# A minibinder against the flagellar assembly factor FliW

Target, FliW from Pseudomonadota: MQAMTQQTTTAPASQTISDNQGASMMSEPMHSDVSHKDGATLTFNTRFGTVELREDRLLEFPQGLFGFRECTQFGLAKLPSVEGSPLLLLQCVNQPSIAFLVADPSQLGVDITKDDISEALAETSMSASDTQFLTILTLYDQGDSYYLTANLKAPVLINSANRTGQQFIFSNKSYSTQHKL

Starting binder, 71 residues: MARRKTLREYARELLEFLRRRLRREGLRFRPGSPAVYDPAAALGIDPEDEEDYEEYYREAFREFFEASIER

The predicted pose of the binder on its target:
Amino acid sequence: MQAMTQQTTTAPASQTISDNQGASMMSEPMHSDVSHKDGATLTFNTRFGTVELREDRLLEFPQGLFGFRECTQFGLAKLPSVEGSPLLLLQCVNQPSIAFLVADPSQLGVDITKDDISEALAETSMSASDTQFLTILTLYDQGDSYYLTANLKAPVLINSANRTGQQFIFSNKSYSTQHKL
Amino acid sequence: MARRKTLREYARELLEFLRRRLRREGLRFRPGSPAVYDPAAALGIDPEDEEDYEEYYREAFREFFEASIER
Repeated sequence: MQAMTQQTTTAPASQTISDNQGASMMSEPMHSDVSHKDGATLTFNTRFGTVELREDRLLEFPQGLFGFRECTQFGLAKLPSVEGSPLLLLQCVNQPSIAFLVADPSQLGVDITKDDISEALAETSMSASDTQFLTILTLYDQGDSYYLTANLKAPVLINSANRTGQQFIFSNKSYSTQHKL
Repeated sequence: MARRKTLREYARELLEFLRRRLRREGLRFRPGSPAVYDPAAALGIDPEDEEDYEEYYREAFREFFEASIER
């Protein structure tokens, strides 16, 4: 618990004595252990392989994702082991073991109506040109076969203008959380 | 020369990669279990019934993933 911070109006303000002992920099409290230099790349060893995120492209999720409300910082990465893939990882920075398989719904051959898209943009106060929709996928291993499902009901919306994200629930009851691809 | 891969072919490549990494540790996915998991989708719970949705999914995520792996 370090946020502290409410009382602080100054950026590096916490001028505590012992903290400044070794602190050549400041403000690495929450995000602290992962300090970077030289191109600002974060590296994570994950079950998907080595995932690299650019620090200047990190996304803030002020409300996290459903079931993961404490995961408030993510990066979007390519799969390290599958070149050219439309499948991407939404990698949590706070808890490196947490990542979600996602894809642009336009790559999935699914039907999401323009009215539903417009409603989501209006309810989140986002413009279409700044918004990336991402669909969370589940991959099932059935031994001799495999399949994917798509959560069409609750996509992730990323606002490129301010680098934030949120998970949104369509009001349309016909969308499945387990749409088979 | 190579034709464009389908979404299913990309998913297969990912699955084979994940299988290979587990095999190096003497593990495999349990057939029929999710190899990559969205807890909301896997349980079929309507996200509009949100009262216990968050708590339930947080606790279920790890349990479902760990149950999908066996020696």

The binder's helix 1 lies along a largely hydrophobic surface that includes the target's Phe48, Leu79, Val82 and Leu139. The following loop pairs its backbone with the target strand at Leu139 and Asp141. Helix 2 sits by the target's Thr177 and Gln178, and helix 3 follows its Phe66–Glu70 loop. All structures and outcomes here are computed predictions, untested by experiment.

Each trial starts from the best design so far and is compared with it. Mutated residues belong to the binder, and the residues they contact belong to the target.

## The strand-pairing loop and helix 1

Trial 1 makes V36H+Y37R. Val36 packs on the target's Phe48, Leu101 and Leu139, while Tyr37 grazes Phe100 and Thr138. The pair is predicted to be deleterious and is dropped. His36 keeps the backbone pairing with Leu139 but loses the packing, Arg37 only brushes Thr138, and the binder shifts. A polar ring may suit this hydrophobic patch poorly.

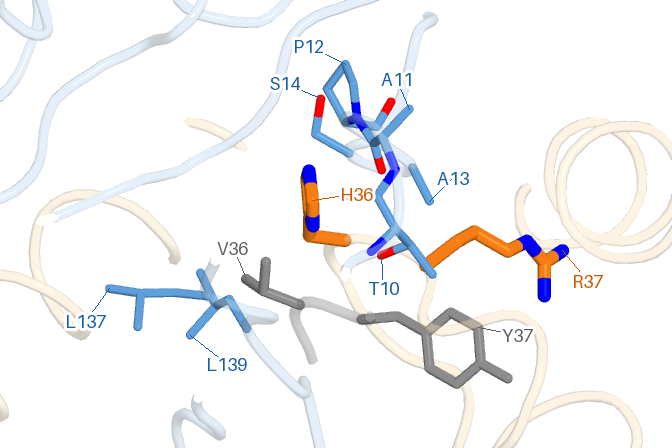
V36H+Y37R near the target's Leu137, Leu139 and Thr10–Ser14, with old side chains gray, new ones orange and target residues blue. Each close-up shows one of several predicted models, with close polar atoms joined by dashes; the text follows the consensus of the predictions, so the two can differ.

Trial 2 makes L14Y+E54D. Leu14 rests on the target's Phe48, Leu79, Leu101 and Leu139. Glu54 touches Phe66, hydrogen-bonds to the Gly67 backbone and forms a salt bridge with Arg69. The change is predicted to be beneficial, and both mutations carry forward. Tyr14 packs on Leu79, Pro80 and Val82 and hydrogen-bonds to the Phe48 backbone. The shorter Asp54 keeps both polar links and now packs on Gly67. Either could explain the gain.

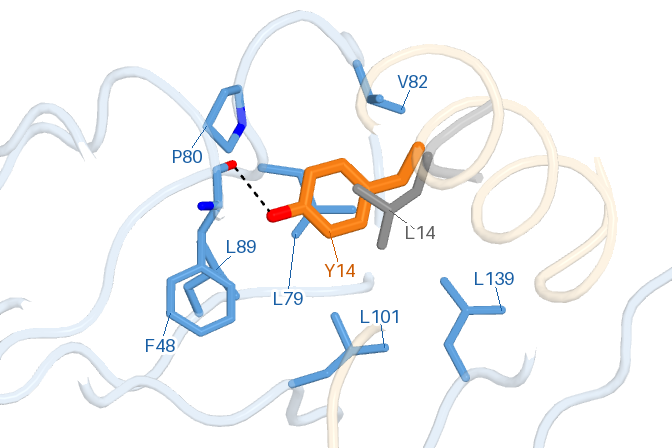
L14Y among the target's Phe48, Leu79, Pro80 and Val82.

Trial 3 makes Y10I+R12Y+I69D. Tyr10 covers the target's Val82 and Gly84–Pro86, hydrogen-bonding to the Gly84 backbone. Arg12 lies on Tyr146, and Ile69 on Arg47. The prediction is strongly deleterious, so the set is discarded. Tyr12 still meets Tyr146, but Ile10 loses the hydrogen bond, Asp69 has no steady partner, and the binder moves. Losing these two anchors plausibly contributes.

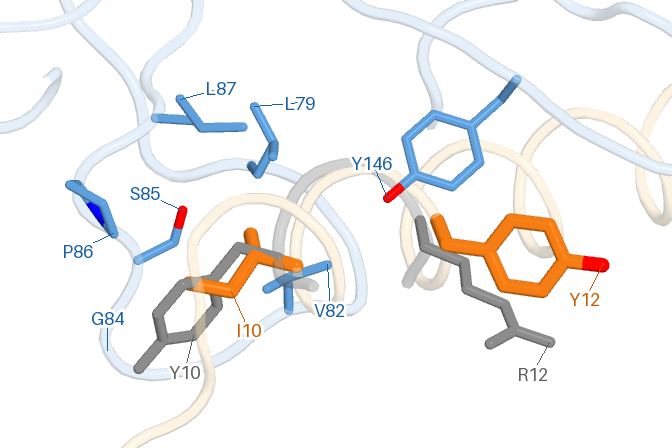
Y10I+R12Y with the target's Gly84–Leu87 and Tyr146.

## Along the three helices

Trial 4 makes A41G+D54E. Ala41 hardly reaches the target's Thr177 and Gln178, while Asp54 engages Gly67 and Arg69. This pair is predicted to be neutral and is not kept. Gly41 gains a backbone hydrogen bond to Gln178. Glu54 keeps its hydrogen bond but loses the salt bridge and the packing on Gly67, so gains and losses may offset each other.

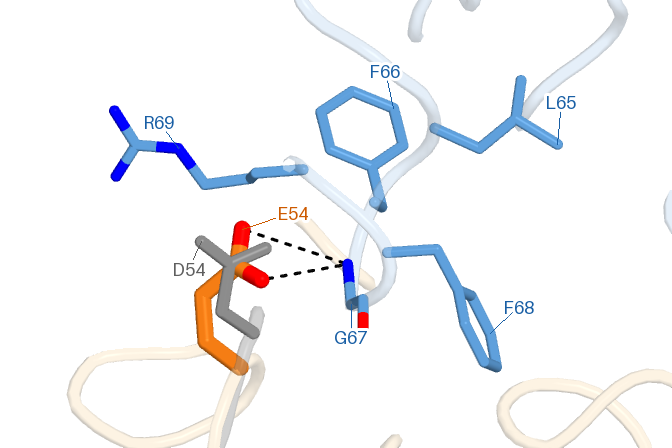
D54E beside the target's Phe66–Arg69.

Trial 5 is F17S, replacing a ring that lies on the target's Gly49, Pro80 and Ser81. The predicted effect is neutral, and Phe17 stays. Ser17 makes only glancing contact with Pro80 and Ser81, which suggests that the ring's packing adds little.

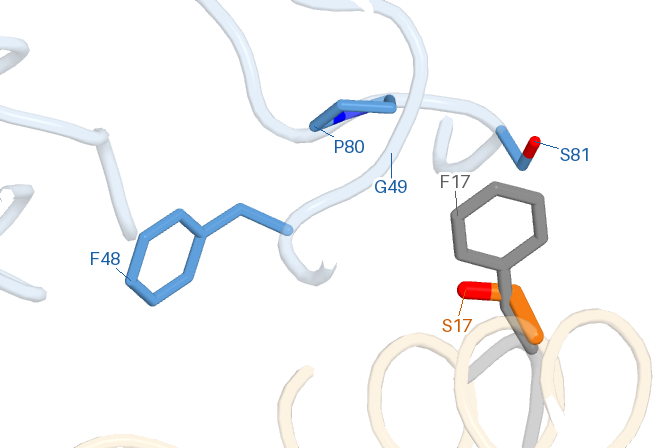
F17S near the target's Gly49, Pro80 and Ser81.

Trial 6 is F61W. Phe61, on helix 3, packs against the target's Phe68 and Ile98. The mutation is predicted to be strongly beneficial and joins the best design so far. Trp61 keeps both contacts and also reaches Phe100. The larger indole probably fills this hydrophobic patch more completely, and as the only mutation it can take the credit.

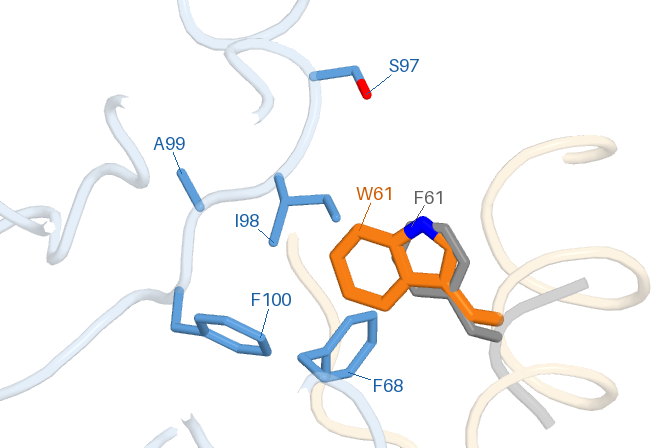
F61W with the target's Phe68, Ile98 and Phe100.

Trial 7 is A40S. Ala40 packs on the target's Thr177 and hydrogen-bonds to it through the binder backbone. Serine is predicted to be neutral and is not adopted. It retains those contacts and adds a hydrogen bond to Asn151, which may merely replace one to water.

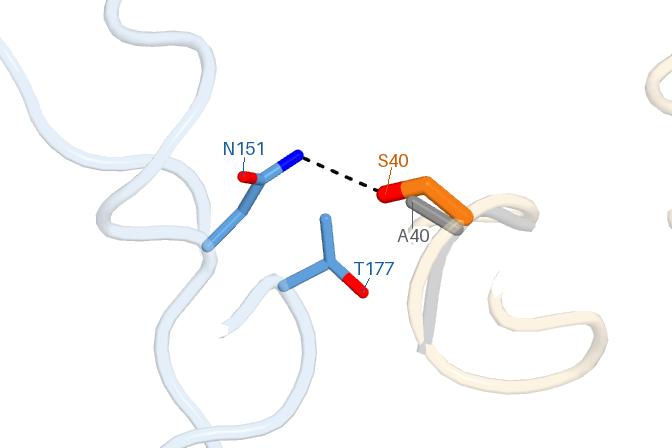
A40S with the target's Asn151 and Thr177.

## The start of helix 1 and the loops

Trial 8 makes E9V+V36L. Glu9 skims the target's Tyr146, and Val36 now packs on Phe100 and Leu101 while pairing with Leu139. Together the mutations are predicted to be strongly deleterious, and neither is kept. Val9 remains peripheral. Leu36 keeps the pairing and trades Phe100 for Phe48, while the binder's Leu7 and Pro39 lose packing. Valine's β-branched shape may suit strand pairing better, though losing Glu9 could also matter.

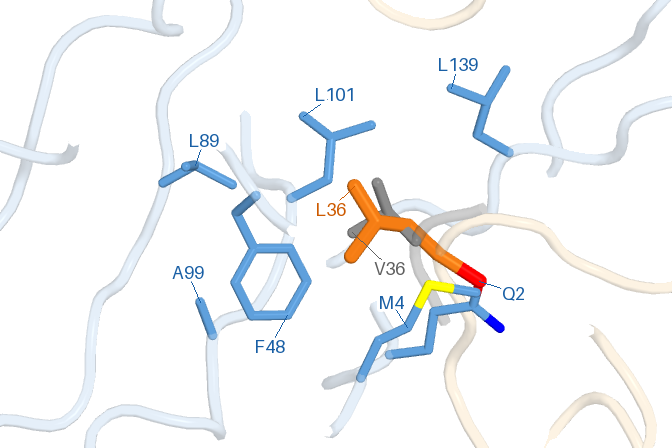
V36L near the target's Phe48, Leu101 and Leu139.

Trial 9 makes R8L+L43Y. Arg8 hydrogen-bonds to the target's Tyr146 through its own backbone and also to the backbone of Leu181. Leu43 has no lasting target contact. The result is predicted to be deleterious, and both are dropped. Leu8 keeps the Tyr146 bond and packs on Tyr146, Leu148 and Leu181, while Tyr43 stays clear of the target. The added packing may not repay the lost hydrogen bond to Leu181.

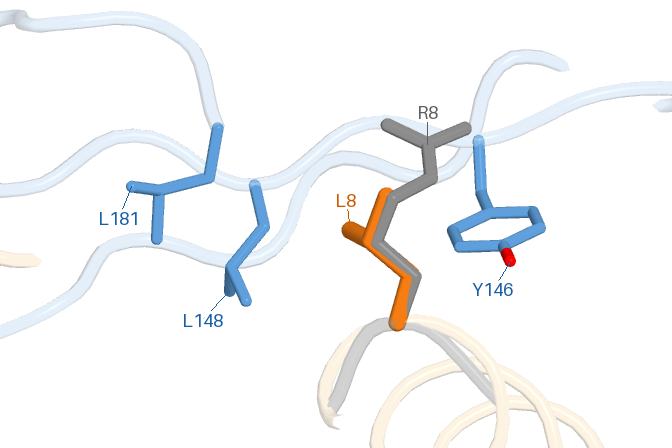
R8L with the target's Tyr146, Leu148 and Leu181.

Trial 10 makes D46E+I69D. Asp46 lightly touches the target's Lys153 and Lys173, and Ile69 packs on Arg47. A strongly deleterious prediction rules the pair out. Yet Glu46 hydrogen-bonds to Ser176 and Thr177, and Asp69 forms a salt bridge with Arg47. These contacts do not explain the decline, although I69D also appears in trial 3 and is a reasonable suspect.

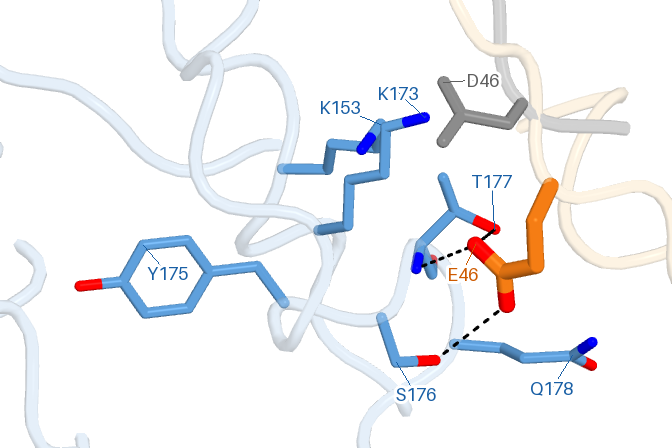
D46E near the target's Lys153, Lys173, Ser176 and Thr177.

## Beside the target's Val82 and Arg47

Trial 11 makes E13A+E66K. Glu13 packs on the target's Val82, and Glu66 sits at the edge of Arg47. This combination is predicted to be strongly deleterious and is set aside. Ala13 still touches Val82, while Lys66 finds no steady partner. Reversing a charge near Arg47 might be unfavorable, but the contacts offer little explanation.

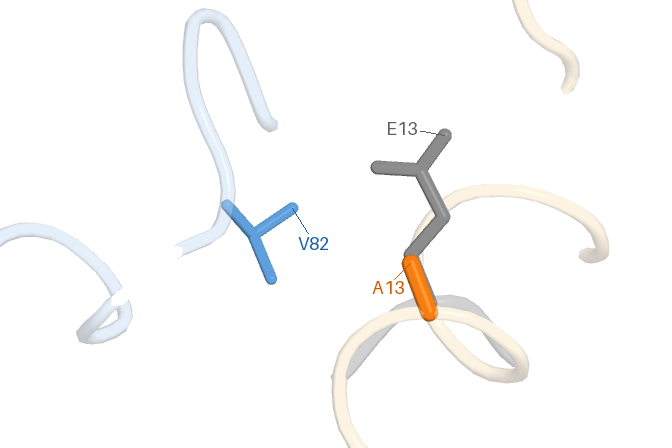
E13A beside the target's Val82.

Trial 12 makes E13D+P31K+F64W. Glu13 rests on the target's Val82, Pro31 just brushes Asp141, and Phe64 has no consistent contact. The set is predicted to be beneficial, and all three carry forward. Asp13 stays on Val82, Lys31 has no steady partner, and Trp64 reaches Arg47 and Phe48. An indole can pack against both arginine and an aromatic ring, making Trp64 a plausible contributor, though its effect is not isolated.

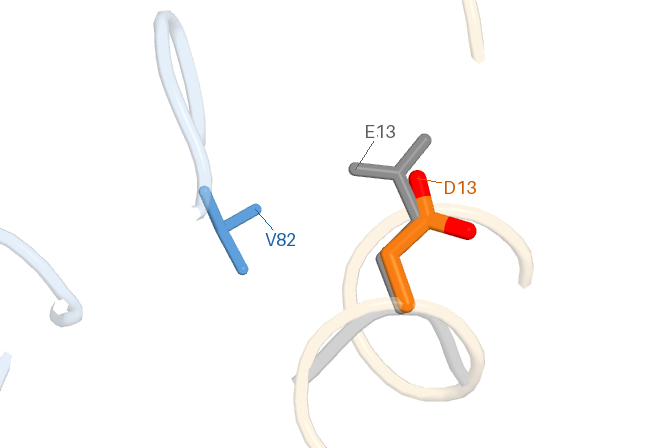
E13D beside the target's Val82.

## The target's Phe48 and Gly67 loops

Trial 13 is D54N. Asp54 packs on the target's Gly67 and Arg69, with a hydrogen bond to the former's backbone and a salt bridge to the latter. Removing the charge is predicted to be deleterious, so Asp54 remains. Asn54 keeps the packing and hydrogen-bonds to Glu70 and the Phe68 and Arg69 backbones. These bonds apparently fail to replace the carboxylate's interactions.

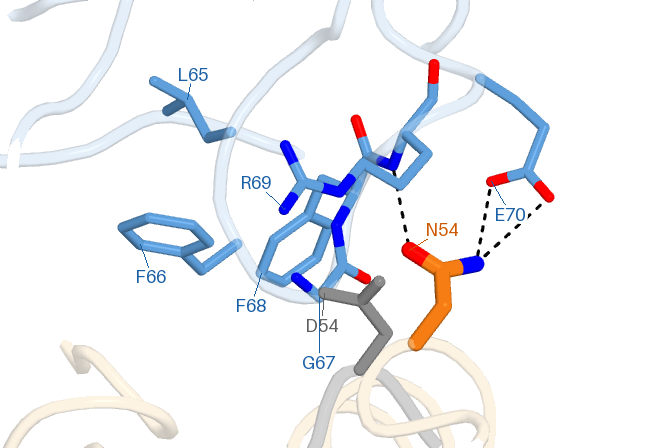
D54N along the target's Gly67–Glu70.

Trial 14 makes F17Y+A42E. Phe17 lies on the target's Gly49, Pro80 and Ser81, and Ala42 has no stable contact. The pair is predicted to be neutral and is left out. Tyr17 preserves the packing and adds a hydrogen bond to the Thr50 backbone, while Glu42 finds no partner. As with serine, position 17 seems tolerant.

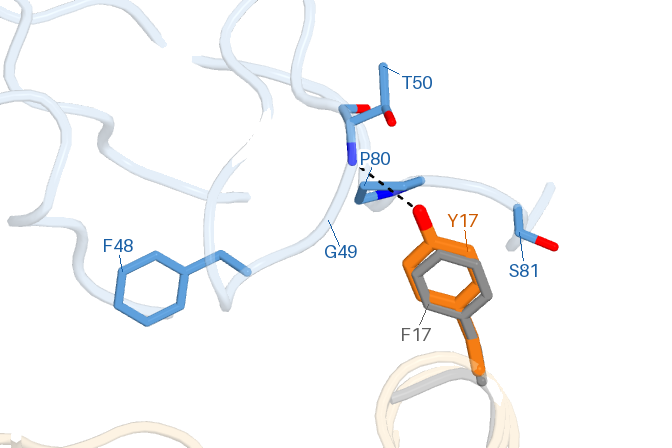
F17Y near the target's Gly49, Thr50, Pro80 and Ser81.

Trial 15 makes Y14I+R58I+W64D. Tyr14 hydrogen-bonds to the target's Phe48 backbone and packs on Leu79, Pro80 and Val82. Arg58 bonds to the Gly67 backbone and pairs with Glu70, and Trp64 covers Arg47 and Phe48. The predicted effect is strongly deleterious, and none is retained. Ile14 and Ile58 still pack on the target but lose the polar links, and Asp64 loses contact. Any of these losses could be responsible.

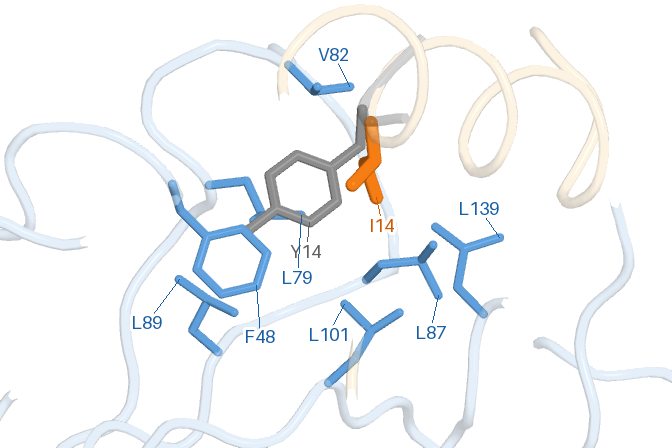
Y14I among the target's Phe48, Leu79, Val82, Leu87 and Leu139.

Trial 16 is D54E alone, lengthening the side chain that engages the target's Gly67 and Arg69. It is predicted to be strongly deleterious and is discarded. Glu54 keeps the hydrogen bond and salt bridge but no longer packs on Gly67, and the binder's Tyr57 and Arg58 each lose a contact with this loop. The extra methylene may disturb the fit of helix 3. Since D54E was neutral alongside A41G in an earlier design, its cost appears to depend on context.

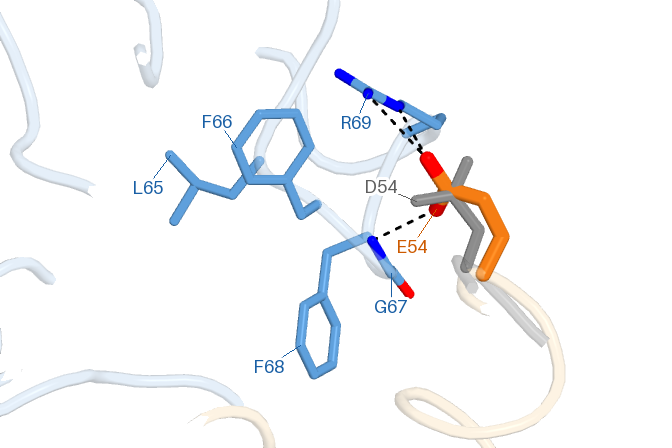
D54E beside the target's Phe66–Arg69.

Trial 17 makes D13P+Y14L+R62I. Asp13 touches the target's Val82, Tyr14 spans the Phe48 backbone, Leu79, Pro80 and Val82, and Arg62 has no steady contact. The set is predicted to be strongly deleterious and is not kept. Pro13 stays on Val82, and Ile62 has no partner. Leu14 regains its original packing without tyrosine's hydrogen bond, and the binder's Tyr10 loses Gly84. Proline lacks a backbone NH and may distort helix 1, so Y14L cannot be blamed alone.

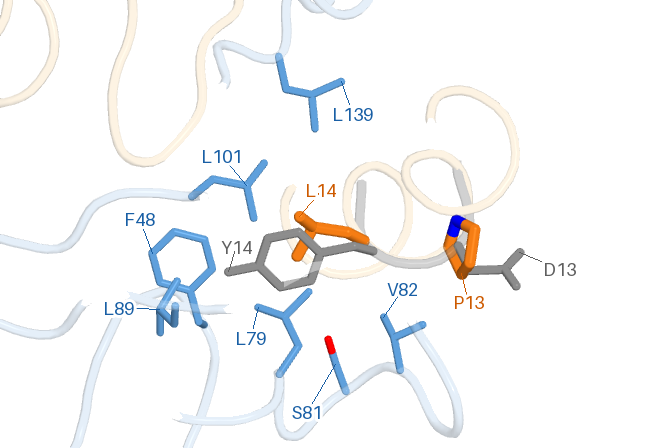
D13P+Y14L near the target's Phe48, Leu79, Val82 and Leu139.

## What FliW wants from a binder

The best design overall comes from trial 12 and carries E13D+L14Y+P31K+E54D+F61W+F64W. It is predicted to be much better than the start, with a confidently modelled interface.

Final binder: MARRKTLREYARDYLEFLRRRLRREGLRFRKGSPAVYDPAAALGIDPEDEEDYDEYYREAWREWFEASIER

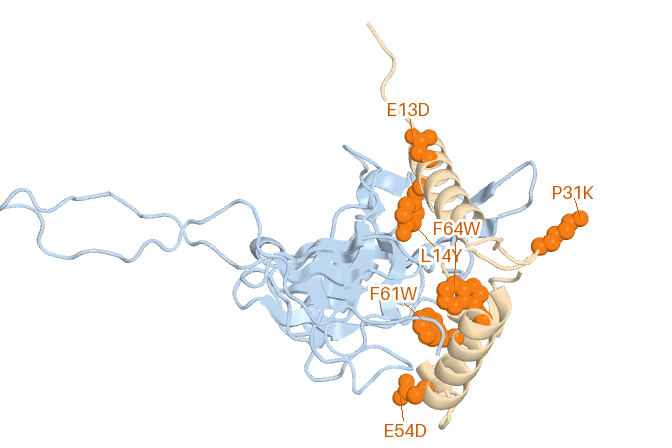
The final complex, with the target pale blue, the binder pale orange and side chains that differ from the start as orange spheres.

The clearest predicted preferences lie on helix 3. Binder position 61 favors tryptophan, a large aromatic against the target's Phe68 and Ile98. Position 54 favors aspartate, short and acidic, against the target's Gly67 and Arg69.

With less certainty, because they were changed only in combinations, the predictions favor tyrosines at binder positions 10 and 14, which both pack and hydrogen-bond to target backbone. They also favor valine at 36 in the strand pairing, arginines at 8 and 58 for polar links, and tryptophan at 64 and isoleucine at 69 against the target's Arg47. Positions 17 and 40 tolerate the substitutions tried, and extra hydrogen bonds there bring no predicted gain.

The predictions argue against neutralizing or lengthening Asp54. More tentatively, they discourage histidine or leucine at 36, aspartate at 64 or 69, lysine at 66, proline within helix 1, and trading hydrogen-bonding side chains for purely aliphatic ones.